# Side-chain swaps in a minibinder against Skp

The target was the outer membrane chaperone Skp.

Target sequence: MTTIHRVLAATTLLASLCACSTAPQSSIGLIDTNRISSNWPKFQNYENQLSADAQAIDRSTKSPREKDAAHAALQRRFQEAQAELSNDVSTAAKQVAADKHLTYIFTRQYVGYGGVDITADVEKILQIQEKPSPTP

Starting minibinder: QSFLFPLVLIIAASDVSPKEMAKEAWKFFAKSAGPDYKDILEEFKKDVEEIEEEEEEDSDEEYEKALEKFKEKLRKAMQ

Computed backbone of the complex, before any changes:
Amino acid sequence: MTTIHRVLAATTLLASLCACSTAPQSSIGLIDTNRISSNWPKFQNYENQLSADAQAIDRSTKSPREKDAAHAALQRRFQEAQAELSNDVSTAAKQVAADKHLTYIFTRQYVGYGGVDITADVEKILQIQEKPSPTP
Amino acid sequence: QSFLFPLVLIIAASDVSPKEMAKEAWKFFAKSAGPDYKDILEEFKKDVEEIEEEEEEDSDEEYEKALEKFKEKLRKAMQ
């Protein structure tokens, strides 16, 4: 009767997990908001209206107190227009991101790298044409 | 003369925590923003680092505030 129970396998299997966890490939949508604003009639109309009203306040014969009140009211209108325009762009950008499986949407400061430019797709949703001159 | 009305988007299209949003935004803008934004980026980095050092269990509101402050400073700098 021979019973040998030697378990001498001190096998330390350290899997070297040099998992090069490179950051996931970009799930970032890049949006050129200056390009959108420059070609967007709704944005231009708000900008022109608010600019004209600011100039009218400055040229008016109102008292300094009345001009201050008018400028405060105008500032609220700037904020409201910005919120509306930002919501329009954000809503369109989120639709494009869902279609393209993007997680983030950032305004582009430079020529972007590591992301997907969605500016043209957003412009399609907002019905923005990028033609600076009249179309024949 | 036309006045520019800058739009700044820093948004998530899916369910992302405010912490992940802030870290990803800093990573993106640190690589892509010009030298004129250096001070704004450093301030944002410090804000995020301070929140992380506090190790609070519920820091979502603090990250959201840091993001909104960053957006506001970017918008003013773009004017």

All structures and binding outcomes here were predicted by computation, and none was measured.

## L7I, E24L and S32D

Together, the binder swaps L7I, E24L and S32D gave a large predicted loss against the starting design. Originally, L7 lay against target T33, F43 and S86, E24 rested on target Y104 and F106, and S32 grazed target Q109 and Y110. The variant could not be placed reliably on Skp, so contacts could not show which swap mattered. The starting design remained the current lead.

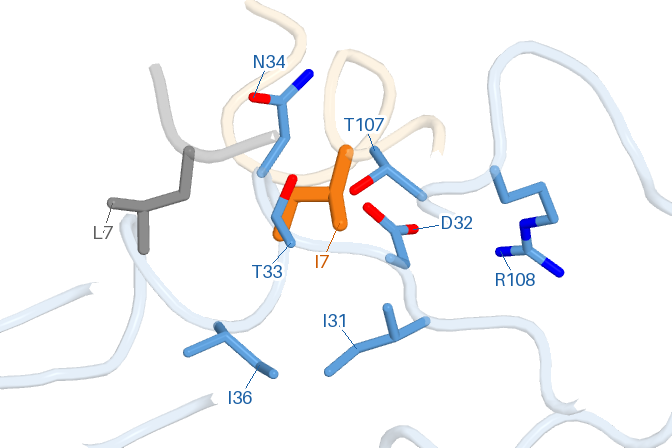
L7I overlaid on the earlier pose near target T33 and T107, with the old side chain gray, the new one orange and target residues blue. In every panel, a dashed line is a polar contact in that particular model; some don't hold up in repeat predictions, and the text doesn't count them.

## L7I

With L7I alone, computed binding went up. In the binder's N-terminal loop, isoleucine kept the backbone hydrogen bond to target T33 and the contacts with T33, F43 and S86, and also reached L85. Binder L9 picked up target S90. Branching closer to the backbone may have suited this largely nonpolar site, and the earlier loss probably involved E24L or S32D. This design became the current lead.

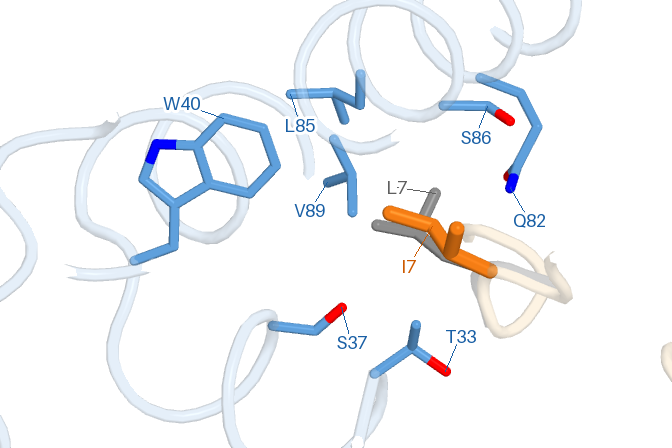
L7I among target T33, L85, S86 and V89.

## L9A, E24L and F29Y

Computed binding fell sharply with L9A, E24L and F29Y. Alanine at loop position 9 kept the backbone hydrogen bonds to target T107 but lost leucine's contacts with I31, V89 and S90. In the binder's first helix, L24 held target Y104 but left F106, while Y29 stayed on F106 and traded Q109 for Y110. An emptied hydrophobic site at position 9 was a plausible cause, though not an isolated one. The design was dropped.

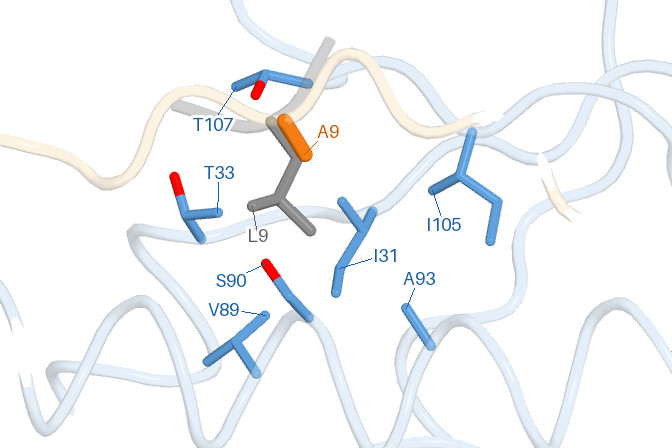
L9A beside target I31, V89, S90 and T107.

## M78Q

M78Q, in the binder's third helix, was expected to hurt. Methionine had only brushed target N34, T107 and Q109, whereas glutamine lay against target Y110 and hydrogen-bonded to it. The added contacts did not explain the loss, and M78 stayed.

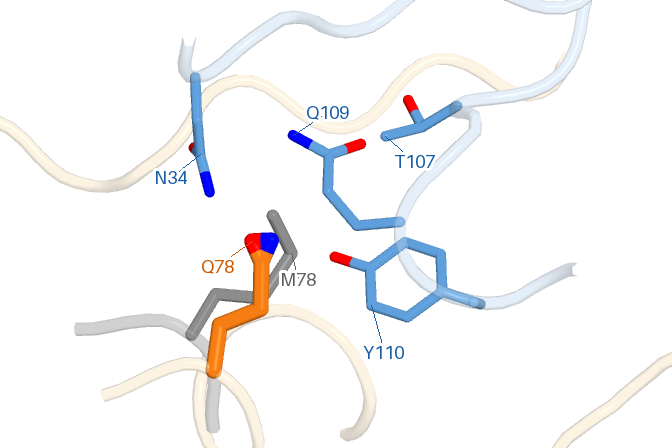
M78Q near target N34, T107, Q109 and Y110.

## F29Y

On its own, F29Y brought a predicted gain. The ring, in the binder's first helix, still leaned on target F106, and a hydrogen bond to the backbone of target T107 replaced the contact with Q109. Tyrosine's hydroxyl probably added a polar anchor while preserving the aromatic contact. F29Y joined L7I in the current lead.

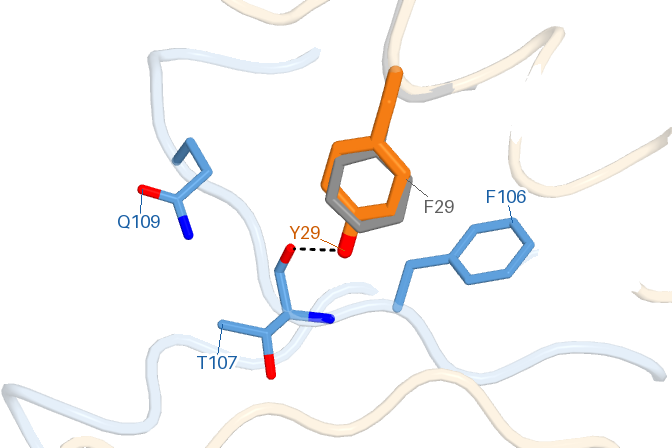
F29Y with target F106, T107 and Q109.

## F5L, S32N and G34K

Combining F5L, S32N and G34K left computed binding about level. Binder position 5 exchanged its packing against target Q82 for a backbone hydrogen bond. N32 made a backbone hydrogen bond with target G112 and met Y113. Where glycine had no steady partner, K34 bonded to the backbones of target Q109 and Y110 and touched V111. Binder Y37 lost its hydrogen bond to target Q109, which may have offset these additions. None of the swaps was kept.

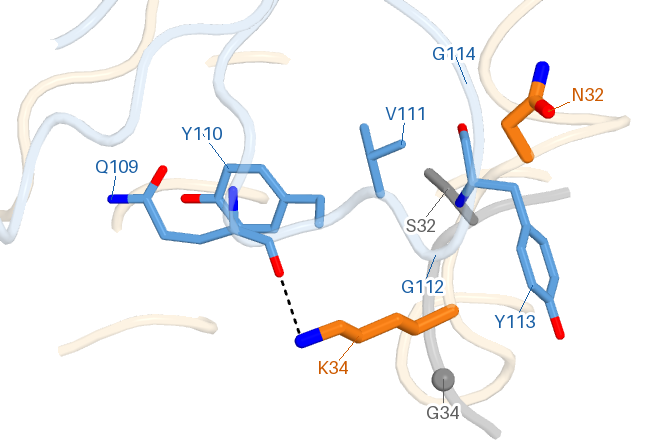
S32N and G34K along target Q109 to G114.

## A12I, A25G and S32A

A large predicted loss followed A12I, A25G and S32A. In the current lead, A25 sat against target F106, while A12 only skimmed target K94 and T103, as S32 did target Y110. No dependable bound arrangement emerged for the variant. Glycine could have loosened the first helix and uncovered part of F106, but the swaps were not separated. The current lead stood.

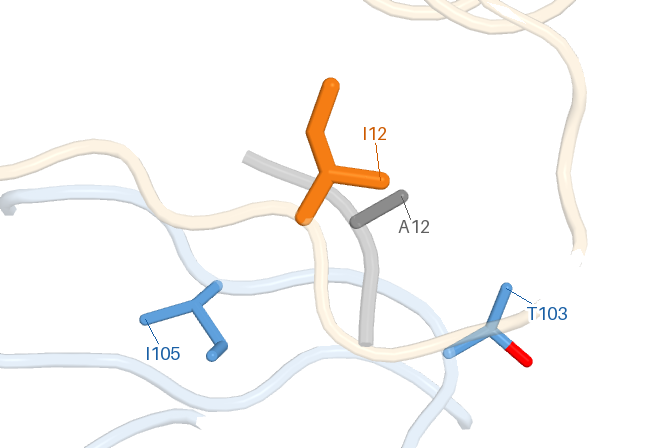
A12I overlaid on the earlier pose, near target T103 and I105.

## A12I, E20S and F28Y

The design carrying A12I, E20S and F28Y showed a steep drop in computed binding. Each position kept its target partners: 12 lightly touched K94 and T103, 20 lightly touched Y104, and 28 lay on L30 and F106. Elsewhere, binder L9 lost target V89, and binder Y37 and M78 lost interactions with target Q109. The local contacts offered no explanation. A12I had now appeared in two large losses, which made it suspect without proving it responsible. Nothing was carried forward.

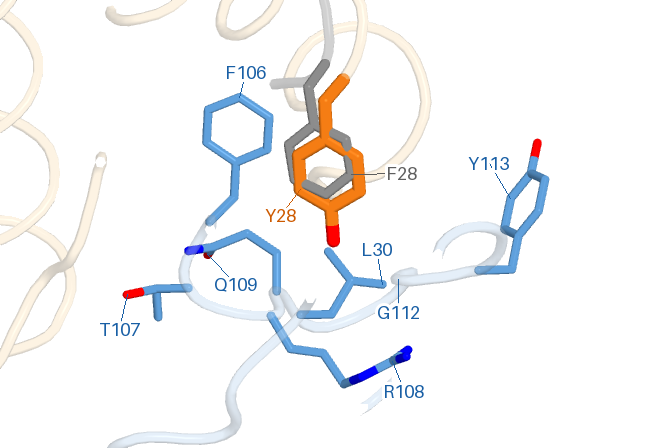
F28Y near target L30, F106 and Y113.

## F3L

F3L made little difference to computed binding. Leucine in this binder loop retained the backbone hydrogen bond to target E47 and the contacts with S51 and F78, giving up only its packing against E47. The aromatic ring therefore seemed dispensable, although the current lead kept F3.

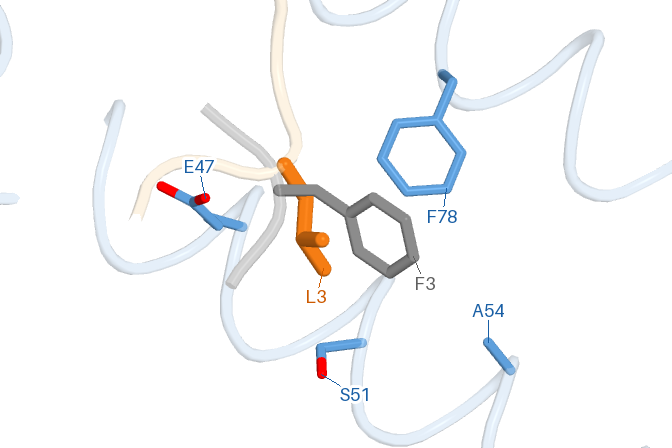
F3L beside target E47, S51, A54 and F78.

## I10L

The prediction for I10L was essentially neutral. Either isomer, projecting from the binder's strand, lay against target F106, suggesting some tolerance of side-chain shape. New contacts elsewhere, including binder F28 with target I28, brought no clear benefit. I10 was retained.

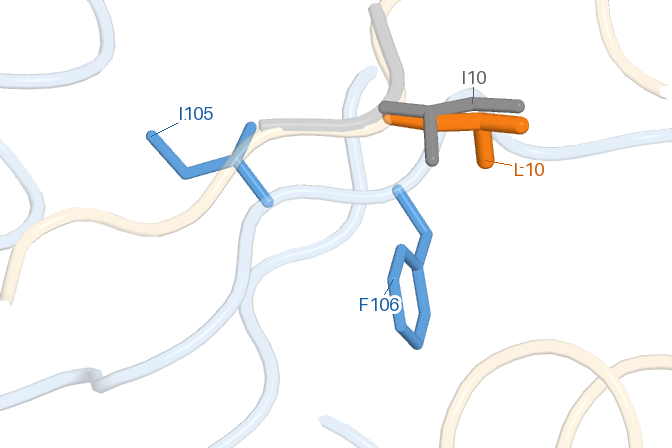
I10L next to target I105 and F106.

## V8T

Computed binding went down with V8T. Both side chains made only glancing contact with target T107, so contacts did not account for the result. Threonine replaces a methyl with a hydroxyl, and that polarity may have been unwelcome in this hydrophobic stretch of binder loop. The swap was set aside.

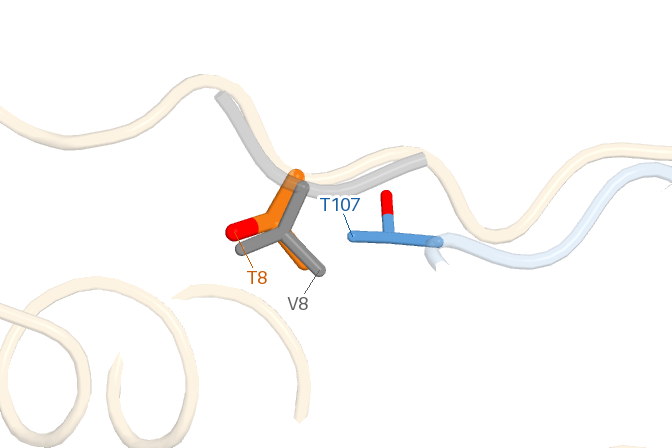
V8T beside target T107.

## F3E, F5L and S14K

As a group, F3E, F5L and S14K were expected to help. E3 gave up target S51 and F78 and sat close to the like-charged target E47, ordinarily an unfavorable pairing. L5 stayed against target Q82 and added a backbone hydrogen bond to it, while K14 merely brushed target L102 and T103.

The binder's tip also engaged: Q1 hydrogen-bonded to target Q75 and met F78, and the S2 backbone bonded to target S51. A resettled N-terminus may have outweighed the charge repulsion, but no single swap could be credited. All three entered the current lead.

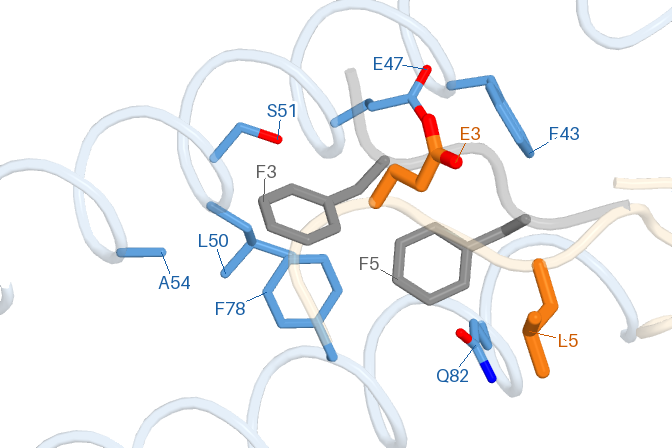
F3E and F5L among target E47, S51, F78 and Q82.

## I11V, E20Q and G34K

Computed binding held roughly steady with I11V, E20Q and G34K. The smaller V11 kept the strand pairing with target I105 but lost S90. Q20 gained a hydrogen bond to target Y104, and K34 again engaged target Q109 to V111. Meanwhile, binder Q1 released target Q75 and F78, and binder Y37 lost its bond to target Q109. The changes may have cancelled out, and the current lead was unchanged.

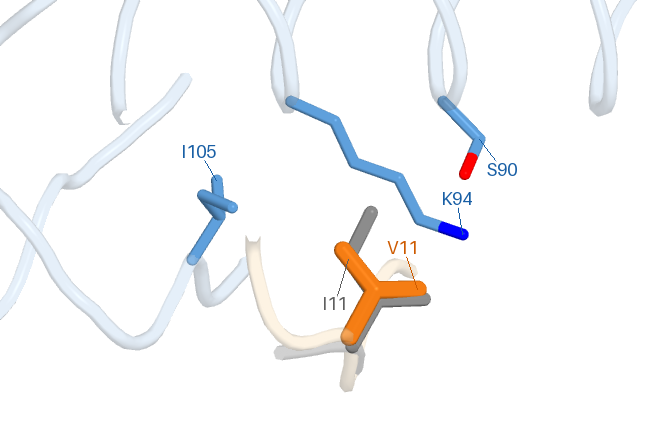
I11V with target S90, K94 and I105.

## M78Q on the updated lead

Repeated in this background, M78Q again gave a predicted loss. Methionine's contact with target Q109 gave way to glutamine's contact and hydrogen bond with Y110. Far along the binder chain, Q1 lost target Q75 and F78, and L4 lost target Q82. Both M78Q results were consistent with a preference for a nonpolar residue here, perhaps to support the binder's own fold. Methionine stayed.

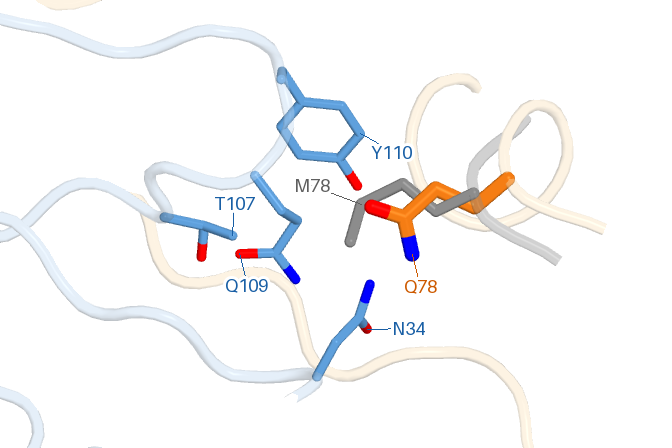
M78Q beside target T107, Q109 and Y110.

## L4R

L4R lowered computed binding. Leucine in this binder loop had nestled among target F43, Y46, E47, F78 and Q82. Arginine formed a salt bridge with E47 but left the others. Binder L5 moved onto target F43, Y46 and L50, while binder Q1 and S2 lost their bonds to target Q75 and S51. A charge pair was apparently a poor substitute for leucine in this aromatic patch, and L4 was kept.

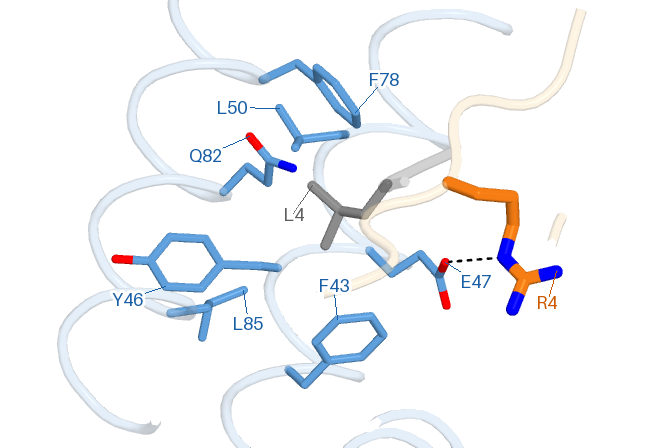
L4R among target F43, Y46, E47 and F78.

## E3D, L9Y and E24R

E3D, L9Y and E24R together were expected to hurt badly. D3 left target E47 for a backbone hydrogen bond to Q82. Y9 kept leucine's partners and added target T33, and R24 traded target F106 for I28 while staying on Y104. The binder's tip lost target Q75, F78 and S51. Crowding at position 9, the lost F106 contact or the displaced tip could each have contributed. The design was discarded.

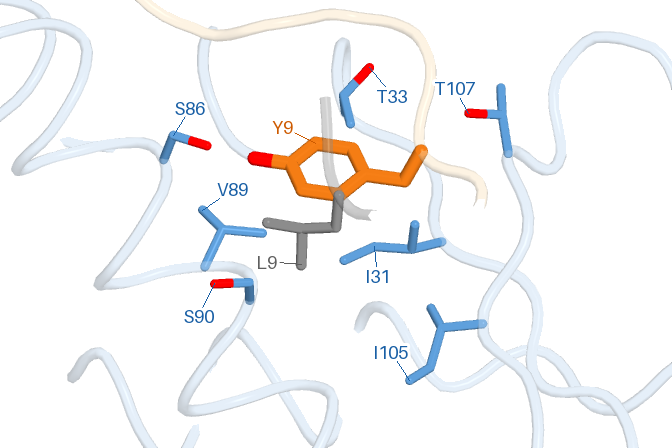
L9Y near target I31, T33, V89 and S90.

## The final design

The best design carried F3E, F5L, L7I, S14K and F29Y, a large predicted gain over the start.

Final sequence: QSELLPIVLIIAAKDVSPKEMAKEAWKFYAKSAGPDYKDILEEFKKDVEEIEEEEEEDSDEEYEKALEKFKEKLRKAMQ

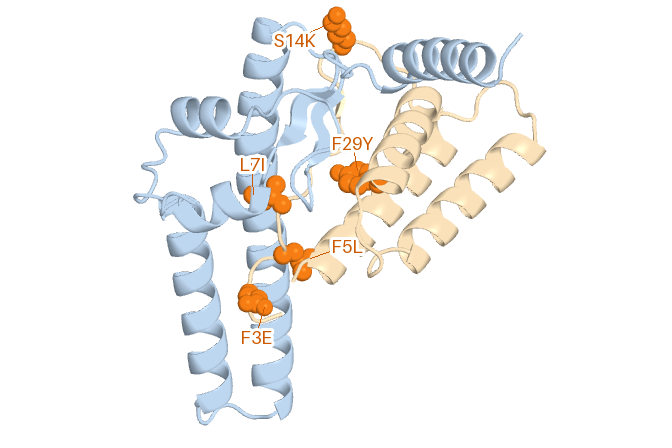
The final complex, with Skp pale blue, the binder pale orange and side chains that differ from the start as orange spheres.

## What Skp wants from a binder

The predictions favored an extended binder segment with aliphatic side chains: L4 against target F43, Y46 and F78, I7 against F43 and L85, and L9 against I31 and V89. Backbone hydrogen bonds tied binder L9, I11 and A13 to target T107, I105 and T103. Binder I10, M21, E24, A25, F28 and Y29 surrounded target F106, with tyrosine preferred at 29, probably for its bond to the target backbone. Binder positions 3 and 5 did not need aromatic rings, and position 10 accepted leucine.

The predictions disfavored making binder L4, V8 or M78 charged or polar, as tested with arginine, threonine and glutamine respectively. Resizing L9, replacing E24 and introducing A12I each recurred in large predicted losses, but always alongside other swaps, so those warnings were less certain. Extra hydrogen bonds to the target's Q109 to G112 stretch were not enough to raise computed binding.